Mutations in a nanobody modelled against an M48 family metallopeptidase

A tryptophan set in an arginine-rich loop marks this site on an M48 family metallopeptidase from Bacteroidales. In the starting model, the nanobody's framework and CDR3 surround it, while CDR1 and CDR2 reach a neighboring surface of histidines and helical arginines. All structures and effects described here come from computation, and although plausible, none has been verified by experiment.

Target sequence: MKISITDILSGRVRIVWRRRRRKAAVTPETERLRKEAKAYLPVRLKELAEAGGFSYNSVRIKNNVSNWGSCSSKGNINLNLNLMRLPKELQDYVMLHELCHLRYMNHGPEFHAMLEKLCPNHRELRKKLREYRLT

Starting nanobody: QVQLVESGGGLVQPGGSLRLSCAASGFTFDDSDVSWVRQAPGEGFEWVSSINYFGVITDGDSAKGRFTTSRDDAKNTLYLQMSNLQPEDTGVYYCATAIISDDYIEPTSWGQGTQVTVSS

Predicted structure:
Amino acid sequence: MKISITDILSGRVRIVWRRRRRKAAVTPETERLRKEAKAYLPVRLKELAEAGGFSYNSVRIKNNVSNWGSCSSKGNINLNLNLMRLPKELQDYVMLHELCHLRYMNHGPEFHAMLEKLCPNHRELRKKLREYRLT
Amino acid sequence: QVQLVESGGGLVQPGGSLRLSCAASGFTFDDSDVSWVRQAPGEGFEWVSSINYFGVITDGDSAKGRFTTSRDDAKNTLYLQMSNLQPEDTGVYYCATAIISDDYIEPTSWGQGTQVTVSS
């Protein structure tokens, strides 16, 4: 039985694709970056969080293939070890972005008002970030 | 009210190229993760490619090496540049907002689609 676009638009059906299994490459370079990231990013995130009045449950260094960082509704923050390949201003931008998710899980007006206050040039930084490859 | 309007489809010969556009309105486009999805005649839906809020692109198997996904937030537009098109690429191409993770892709709001036909 084939699902039609009408089924989807009416709300009768949702489609979800499971992605191909994520495989983080384990190379001397990624392990060097992991070590560097674990030494730096959690400390920097704490500094930014204290300056902005945030608290979070945990921070972990990951090698995800789809995102530079993430924040769960429970306040668990993941930061990509590949952030270490970026200029510090872009690293801070990603971390501030994830800290804003502690207050607002979507990218709505309240999220942007907060991010603008913390990082007035965030739109320029996002544009610059888009020039970098995650992997 | 989320609106996504695809354009740029048409008839092209095998080996040809097309650039699809998706004009977004009714939401803050530059804040959204977005995807291209397609449906060939008589087939199910196939995820083609996605680009997230940070600009990280993830491609499905059919897109790798031939299709390039991009976004222009100033124009509220998502693009799909398709090259070396083959008859198997024939179908309706949809733009969608999405939830994107390493584990899954889930479209949330969909456009109405644009037809791409590749035939000699």
């Amino acid at each position: 039985m084939k699902i039609s676009i009408t089924d989807i638009l009416s709300g009768r059906v949702r489609i979800v694709w499971r992605r191909r299994r994520r495989k983080a490459a384990v190379t001397p370079e990624t392990e060097r970056l992991r070590k560097e990231a674990k030494a730096y990013l959690p400390v920097r995130l704490k500094e930014l969080a204290e300056a902005g009045g945030f608290s979070y449950n945990s921070v972990r260094i990951k090698n995800n293939v789809s995102n530079w960082g993430s924040c769960s509704s429970k306040g668990n923050i993941n930061l990509n070890l590949n952030l270490m390949r970026l200029p510090k201003e872009l690293q801070d931008y990603v971390m501030l972005h994830e800290l804003c998710h502690l207050r607002y899980m979507n990218h709505g007006p309240e999220f942007h008002a907060m991010l603008e206050k913390l990082c007035p040039n965030h739109r320029e930084l996002r544009k610059k970030l888009r020039e970098y490859r995650l992997t | 009210q989320v609106q996504l309007v695809e354009s740029g489809g048409g008839l092209v010969q095998p080996g040809g190229s097309l650039r699809l556009s998706c004009a977004a309105s009714g939401f803050t486009f530059d804040d959204s993760d977005v995807s291209w999805v397609r449906q060939a005649p008589g087939e199910g839906f196939e995820w083609v490619s996605s680009i997230n809020y940070f600009g990280v692109i993830t491609d499905g198997d059919s897109a790798k090496g031939r299709f390039t996904t991009s976004r222009d937030d100033a124009k509220n537009t998502l693009y799909l540049q398709m090259s070396n098109l083959q008859p198997e690429d024939t179908g309706v191409y949809y733009c969608a907002t999405a939830i994107i993770s390493d584990d899954y892709i889930e479209p949330t709001s969909w456009g109405q689609g644009t037809q791409v036909t590749v035939s000699s």

Numbering runs sequentially along each chain, with no antibody scheme. Mutations are always in the nanobody, and each variant is compared with the working design, the best so far.

The first variant combines D30E in CDR1 with V56I in CDR2. D30 forms salt bridges with target R123 and R126, and V56 lies against target S66 and L134. The pair is computed to be favorable and becomes the working design. E30 keeps both bridges and adds a backbone hydrogen bond to target R130, while I56 extends to target N67 and W68. The longer side chains may fill the site better, though neither is tested alone.

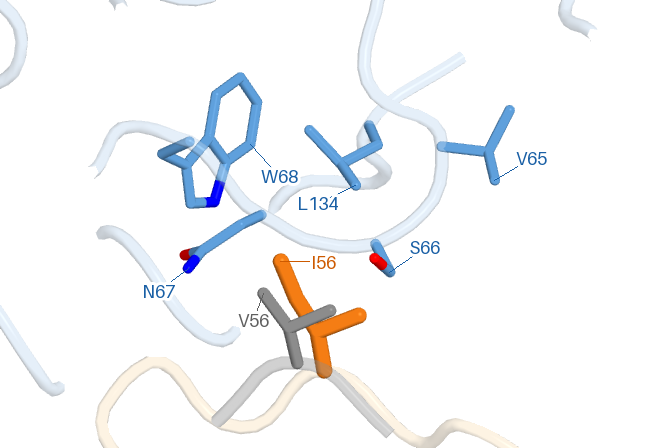
V56I beside target S66, N67, W68 and L134, with the old side chain gray, the new one orange and target residues blue. Only one of the repeated predictions is pictured each time, with dashes for its possible hydrogen bonds; the discussion ignores those that don't recur across predictions.

E30D is next paired with D102V in CDR3. E30 bridges target R123 and R126, and D102 hydrogen-bonds to target N64, S70 and N78. The variant is predicted to be tolerated, without gain, and is set aside. D30 now bridges R126 and R130, and V102 only grazes the target, suggesting that the polar contacts of D102 are dispensable.

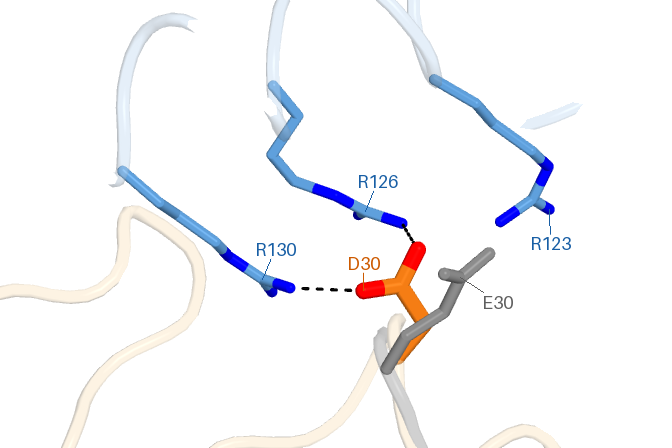
E30D with target R123, R126 and R130.

D31T and Y53E alter CDR1 and CDR2. D31 rests on target H112 and pairs with R123 and R126; Y53 sits among target H97, H107, H112 and R126. Together they are expected to reduce affinity sharply. Both new residues hydrogen-bond to target histidines, but the salt bridges from position 31 vanish and E53 no longer reaches H112 or R126. The new bonds probably cannot replace a charge and an aromatic ring.

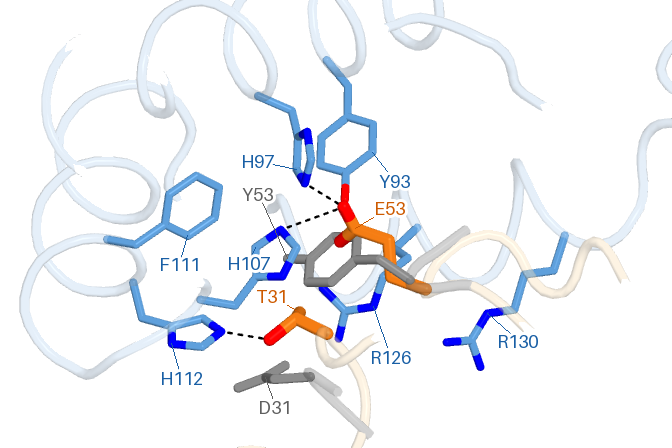
Y53E and D31T with target H97, H107, H112 and R126.

G55S and S101D change a CDR2 glycine that brushes target R130 and a CDR3 serine whose backbone bonds to target R19. The computed effect is neutral, and the working design stands. S55 gains a hydrogen bond to R130, perhaps offset by the loss of one between nanobody N52 and target N67. D101 keeps the backbone bond, which needs no particular side chain.

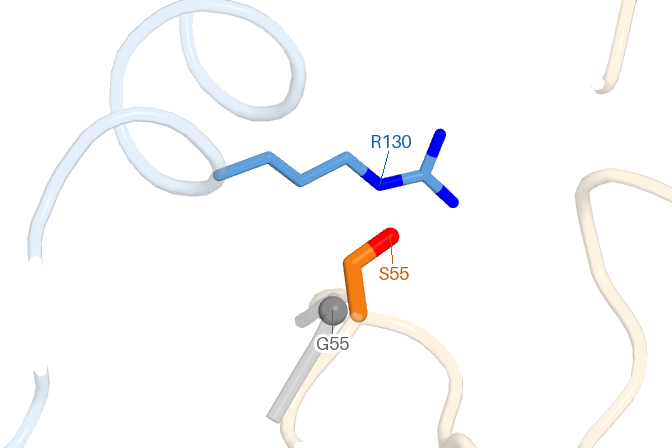
G55S with target R130.

E30S and D31L replace both CDR1 acids that pair with target R123 and R126. This variant is computed to be unfavorable. S30 retains only a backbone bond to R126, and L31 lies against target H112 and H122. With those salt bridges gone, the likely cause is the loss of negative charge opposite a basic helix.

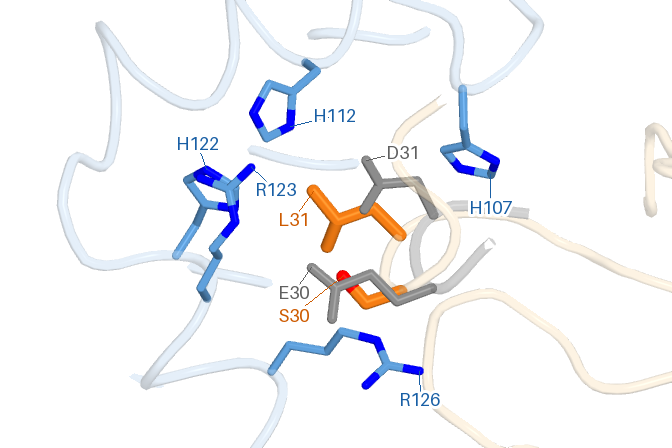
D31L and E30S with target H112, H122, R123 and R126.

F54S comes with S101P. In CDR2, F54 nestles among target W68, Y93, H97 and L129, while S101 makes its backbone bond to target R19. The combination is predicted to be damaging. S54 touches only L129, and P101 loses the bond. Emptying a largely aromatic pocket is a plausible cause, although the proline may contribute.

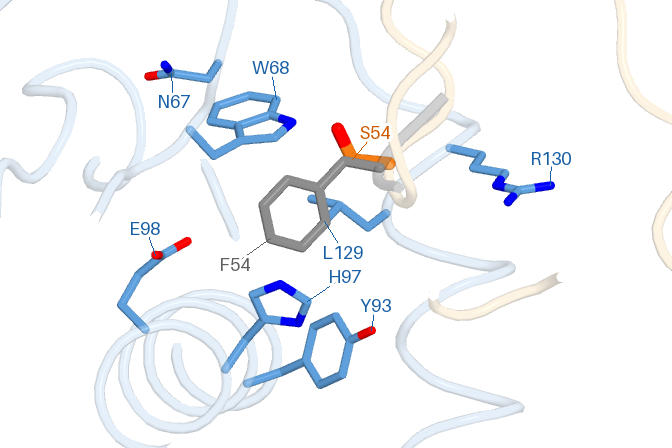
F54S with target W68, Y93, H97 and L129.

Another variant joins E30D to I105V. E30 pairs with target R123 and R126; I105, in CDR3, bonds backbone to backbone with target W17 and leans on R19. Affinity is expected to fall steeply. V105 preserves both contacts, but D30 misses R123, and hydrogen bonds from nanobody N52 and Y53 to target N67 and H112 disappear. These changes hardly explain so large a drop, since E30D was tolerated earlier.

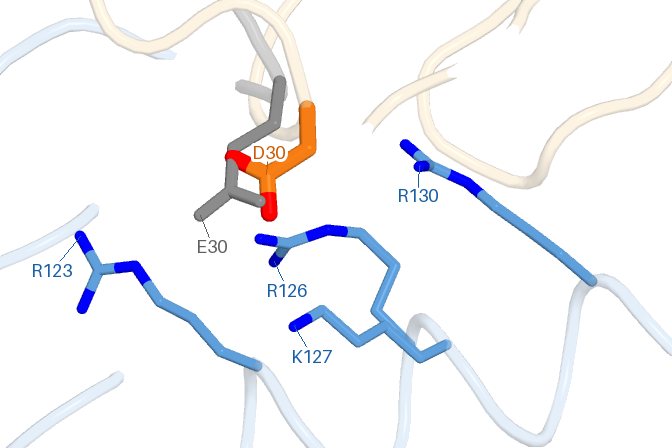
E30D with target R123, R126 and R130.

S101G and I105V change two residues that hold the target's W17 and R19 through backbone bonds. They are predicted to be tolerated, with no advantage to carry forward. Both bonds persist, and nanobody W47 gains contact with R19. Valine at 105 is therefore not necessarily harmful, and its effect seems to depend on accompanying mutations.

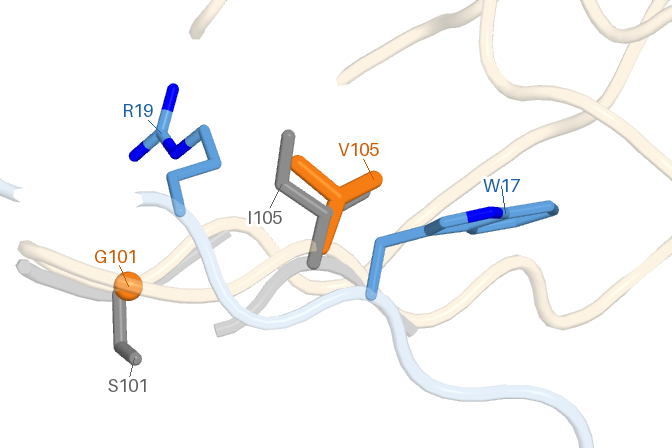
I105V and S101G with target W17 and R19.

E30D is also combined with P107A, altering the partner of target R123 and R126 and a CDR3 proline that rests on target W17. The result is computed to be strongly unfavorable. D30 keeps both salt bridges, and A107 still touches W17 while adding a backbone bond to target I15. However, framework F45 trades its packing on W17 for a backbone bond. The rigid proline may help seat this tryptophan against the framework.

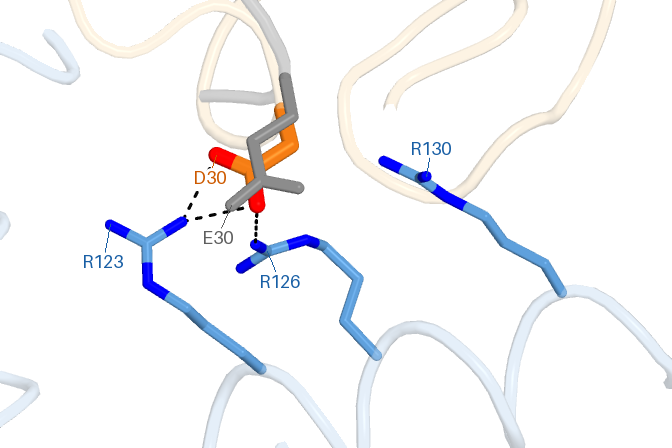
E30D with target R123, R126 and R130.

S101N and Y104D replace the serine bonded to target R19 and a CDR3 tyrosine lying on target V16 and R18. No appreciable change in affinity is expected, so neither is kept. D104 retains both neighbors and forms a salt bridge with R18, whereas N101 makes no lasting contact. The gain and loss may cancel.

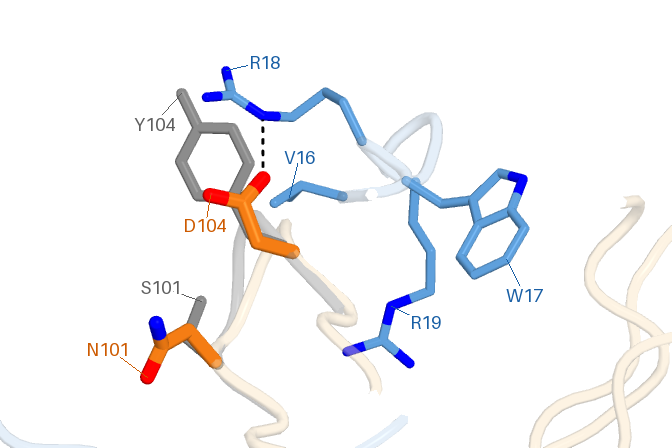
Y104D and S101N with target V16, R18 and R19.

A98S and I99F lie at the start of CDR3, where neither original residue consistently touches the target. The pair is predicted to be advantageous and joins the working design. S98 and F99 make no consistent contact either, so the interface does not account for the gain. An effect on loop shape is possible.

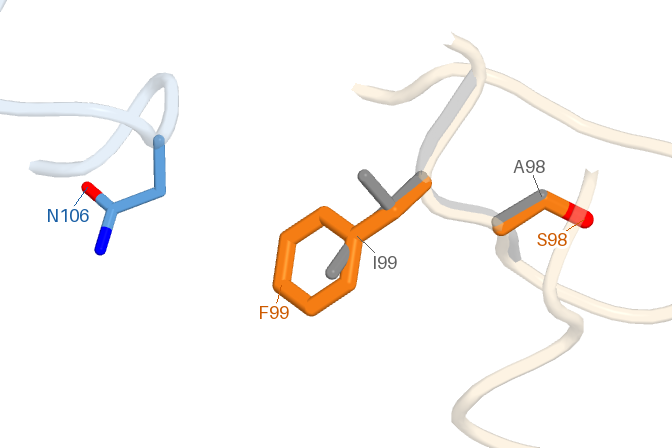
I99F and A98S with target N106.

Y53N and T58D both fall in CDR2. Y53 contacts target H97, H107, H112 and R126, and T58 hydrogen-bonds to target R19. The prediction is that they are severely damaging. D58 gains a salt bridge with R19, but N53 loses H112 and R126. As with glutamate here, a smaller polar side chain seems unable to span the tyrosine's site, though neither replacement is tested alone.

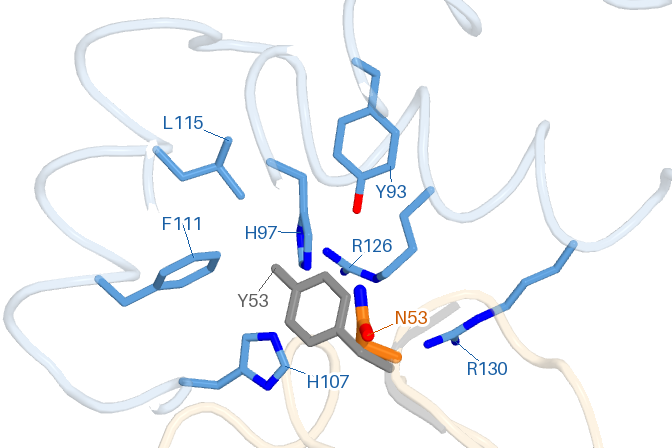
Y53N with target H97, H107 and R126.

T58L and I105V alter two neighbors of target R19, which T58 hydrogen-bonds to and I105 lies against. This variant is expected to reduce affinity. V105 keeps its contacts, while L58 rests on R19 and target S66 without a hydrogen bond. Nanobody N52 also loses its bonds to target S66 and N67, so the bulkier leucine may disturb this polar edge of CDR2.

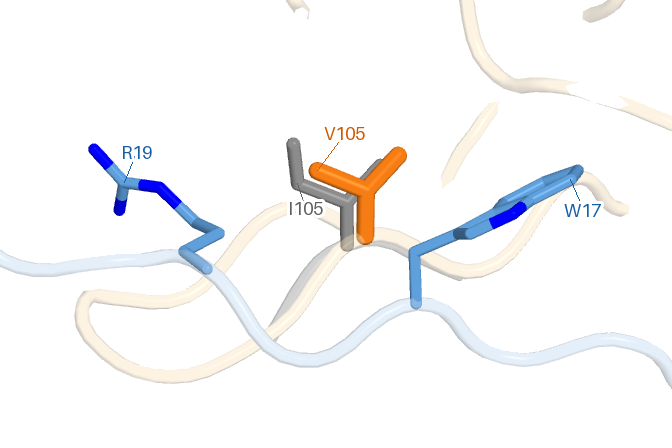
I105V with target W17 and R19.

P107A and T108Y change the proline on target W17 and its CDR3 neighbor, which has no stable contact. The pair is computed to be unfavorable. Y108 merely skims target R14, and A107 again bonds to the backbone of target I15 while nanobody F45 again loses its packing on W17. The repeated pattern points toward the proline, without isolating it.

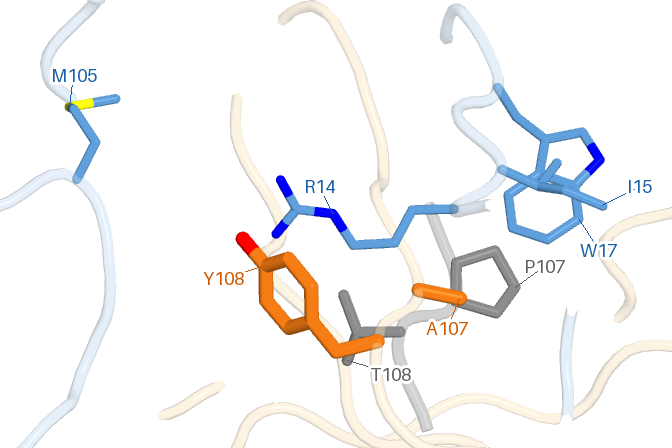
P107A and T108Y with target R14, I15 and W17.

F54Y and D59E modify the CDR2 ring among target W68, Y93, H97 and L129, and an aspartate that scarcely reaches target R22. The computed outcome is essentially unchanged, and neither is adopted. Y54 keeps the pocket contacts, adds target V94 and hydrogen-bonds to target E98, while E59 has no persistent partner. The pocket appears to accept either ring.

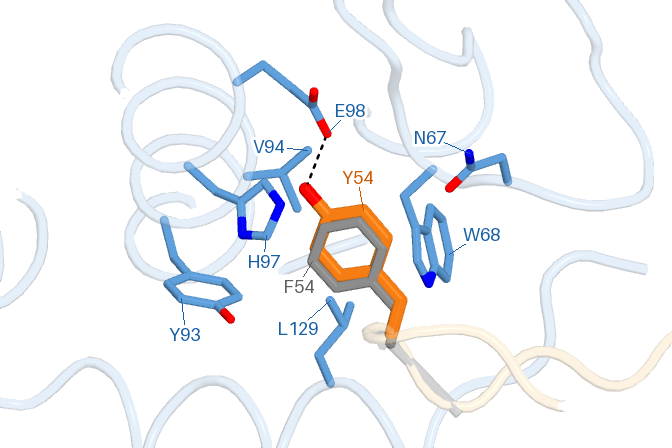
F54Y with target W68, Y93, V94, H97, E98 and L129.

The best design overall carries D30E, V56I, A98S and I99F. It is predicted to be far more favorable than the starting nanobody, and its interface is modelled with confidence.

Final nanobody: QVQLVESGGGLVQPGGSLRLSCAASGFTFEDSDVSWVRQAPGEGFEWVSSINYFGIITDGDSAKGRFTTSRDDAKNTLYLQMSNLQPEDTGVYYCATSFISDDYIEPTSWGQGTQVTVSS

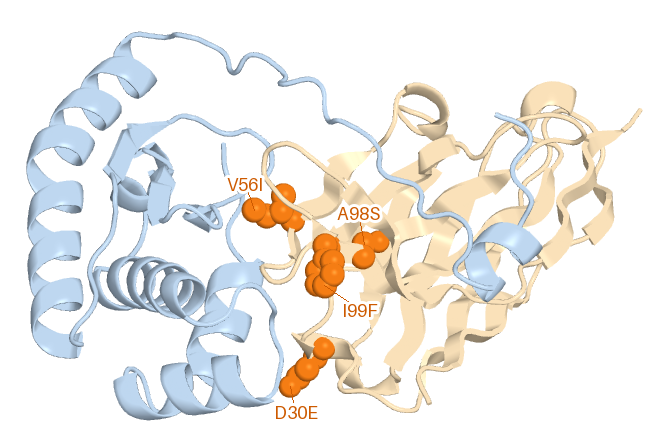
The final complex, with the target pale blue, the nanobody pale orange and side chains that differ from the start as orange spheres.

Against this target, the predictions favor acids at nanobody positions 30 and 31, preferably glutamate at 30, facing target R123 and R126. In CDR2 they favor tyrosine at 53 among the target histidines, phenylalanine or tyrosine at 54 in the pocket by target W68 and Y93, isoleucine at 56 and a small polar threonine at 58. Target W17 is best modelled with nanobody P107 and framework V37, F45 and W47 around it, while CDR3 pairs with the target loop through its backbone. Serine and phenylalanine at 98 and 99 are favored together, for reasons that remain unclear.

Positions 55, 59, 101, 102 and 104 appear more permissive in the combinations tried. The predictions argue against stripping charge from CDR1, shrinking the rings at 53 or 54, replacing P107 with alanine, or pairing E30D with I105V. Added hydrogen bonds and salt bridges bring no reliable computed gain, particularly where aromatic packing is given up for them.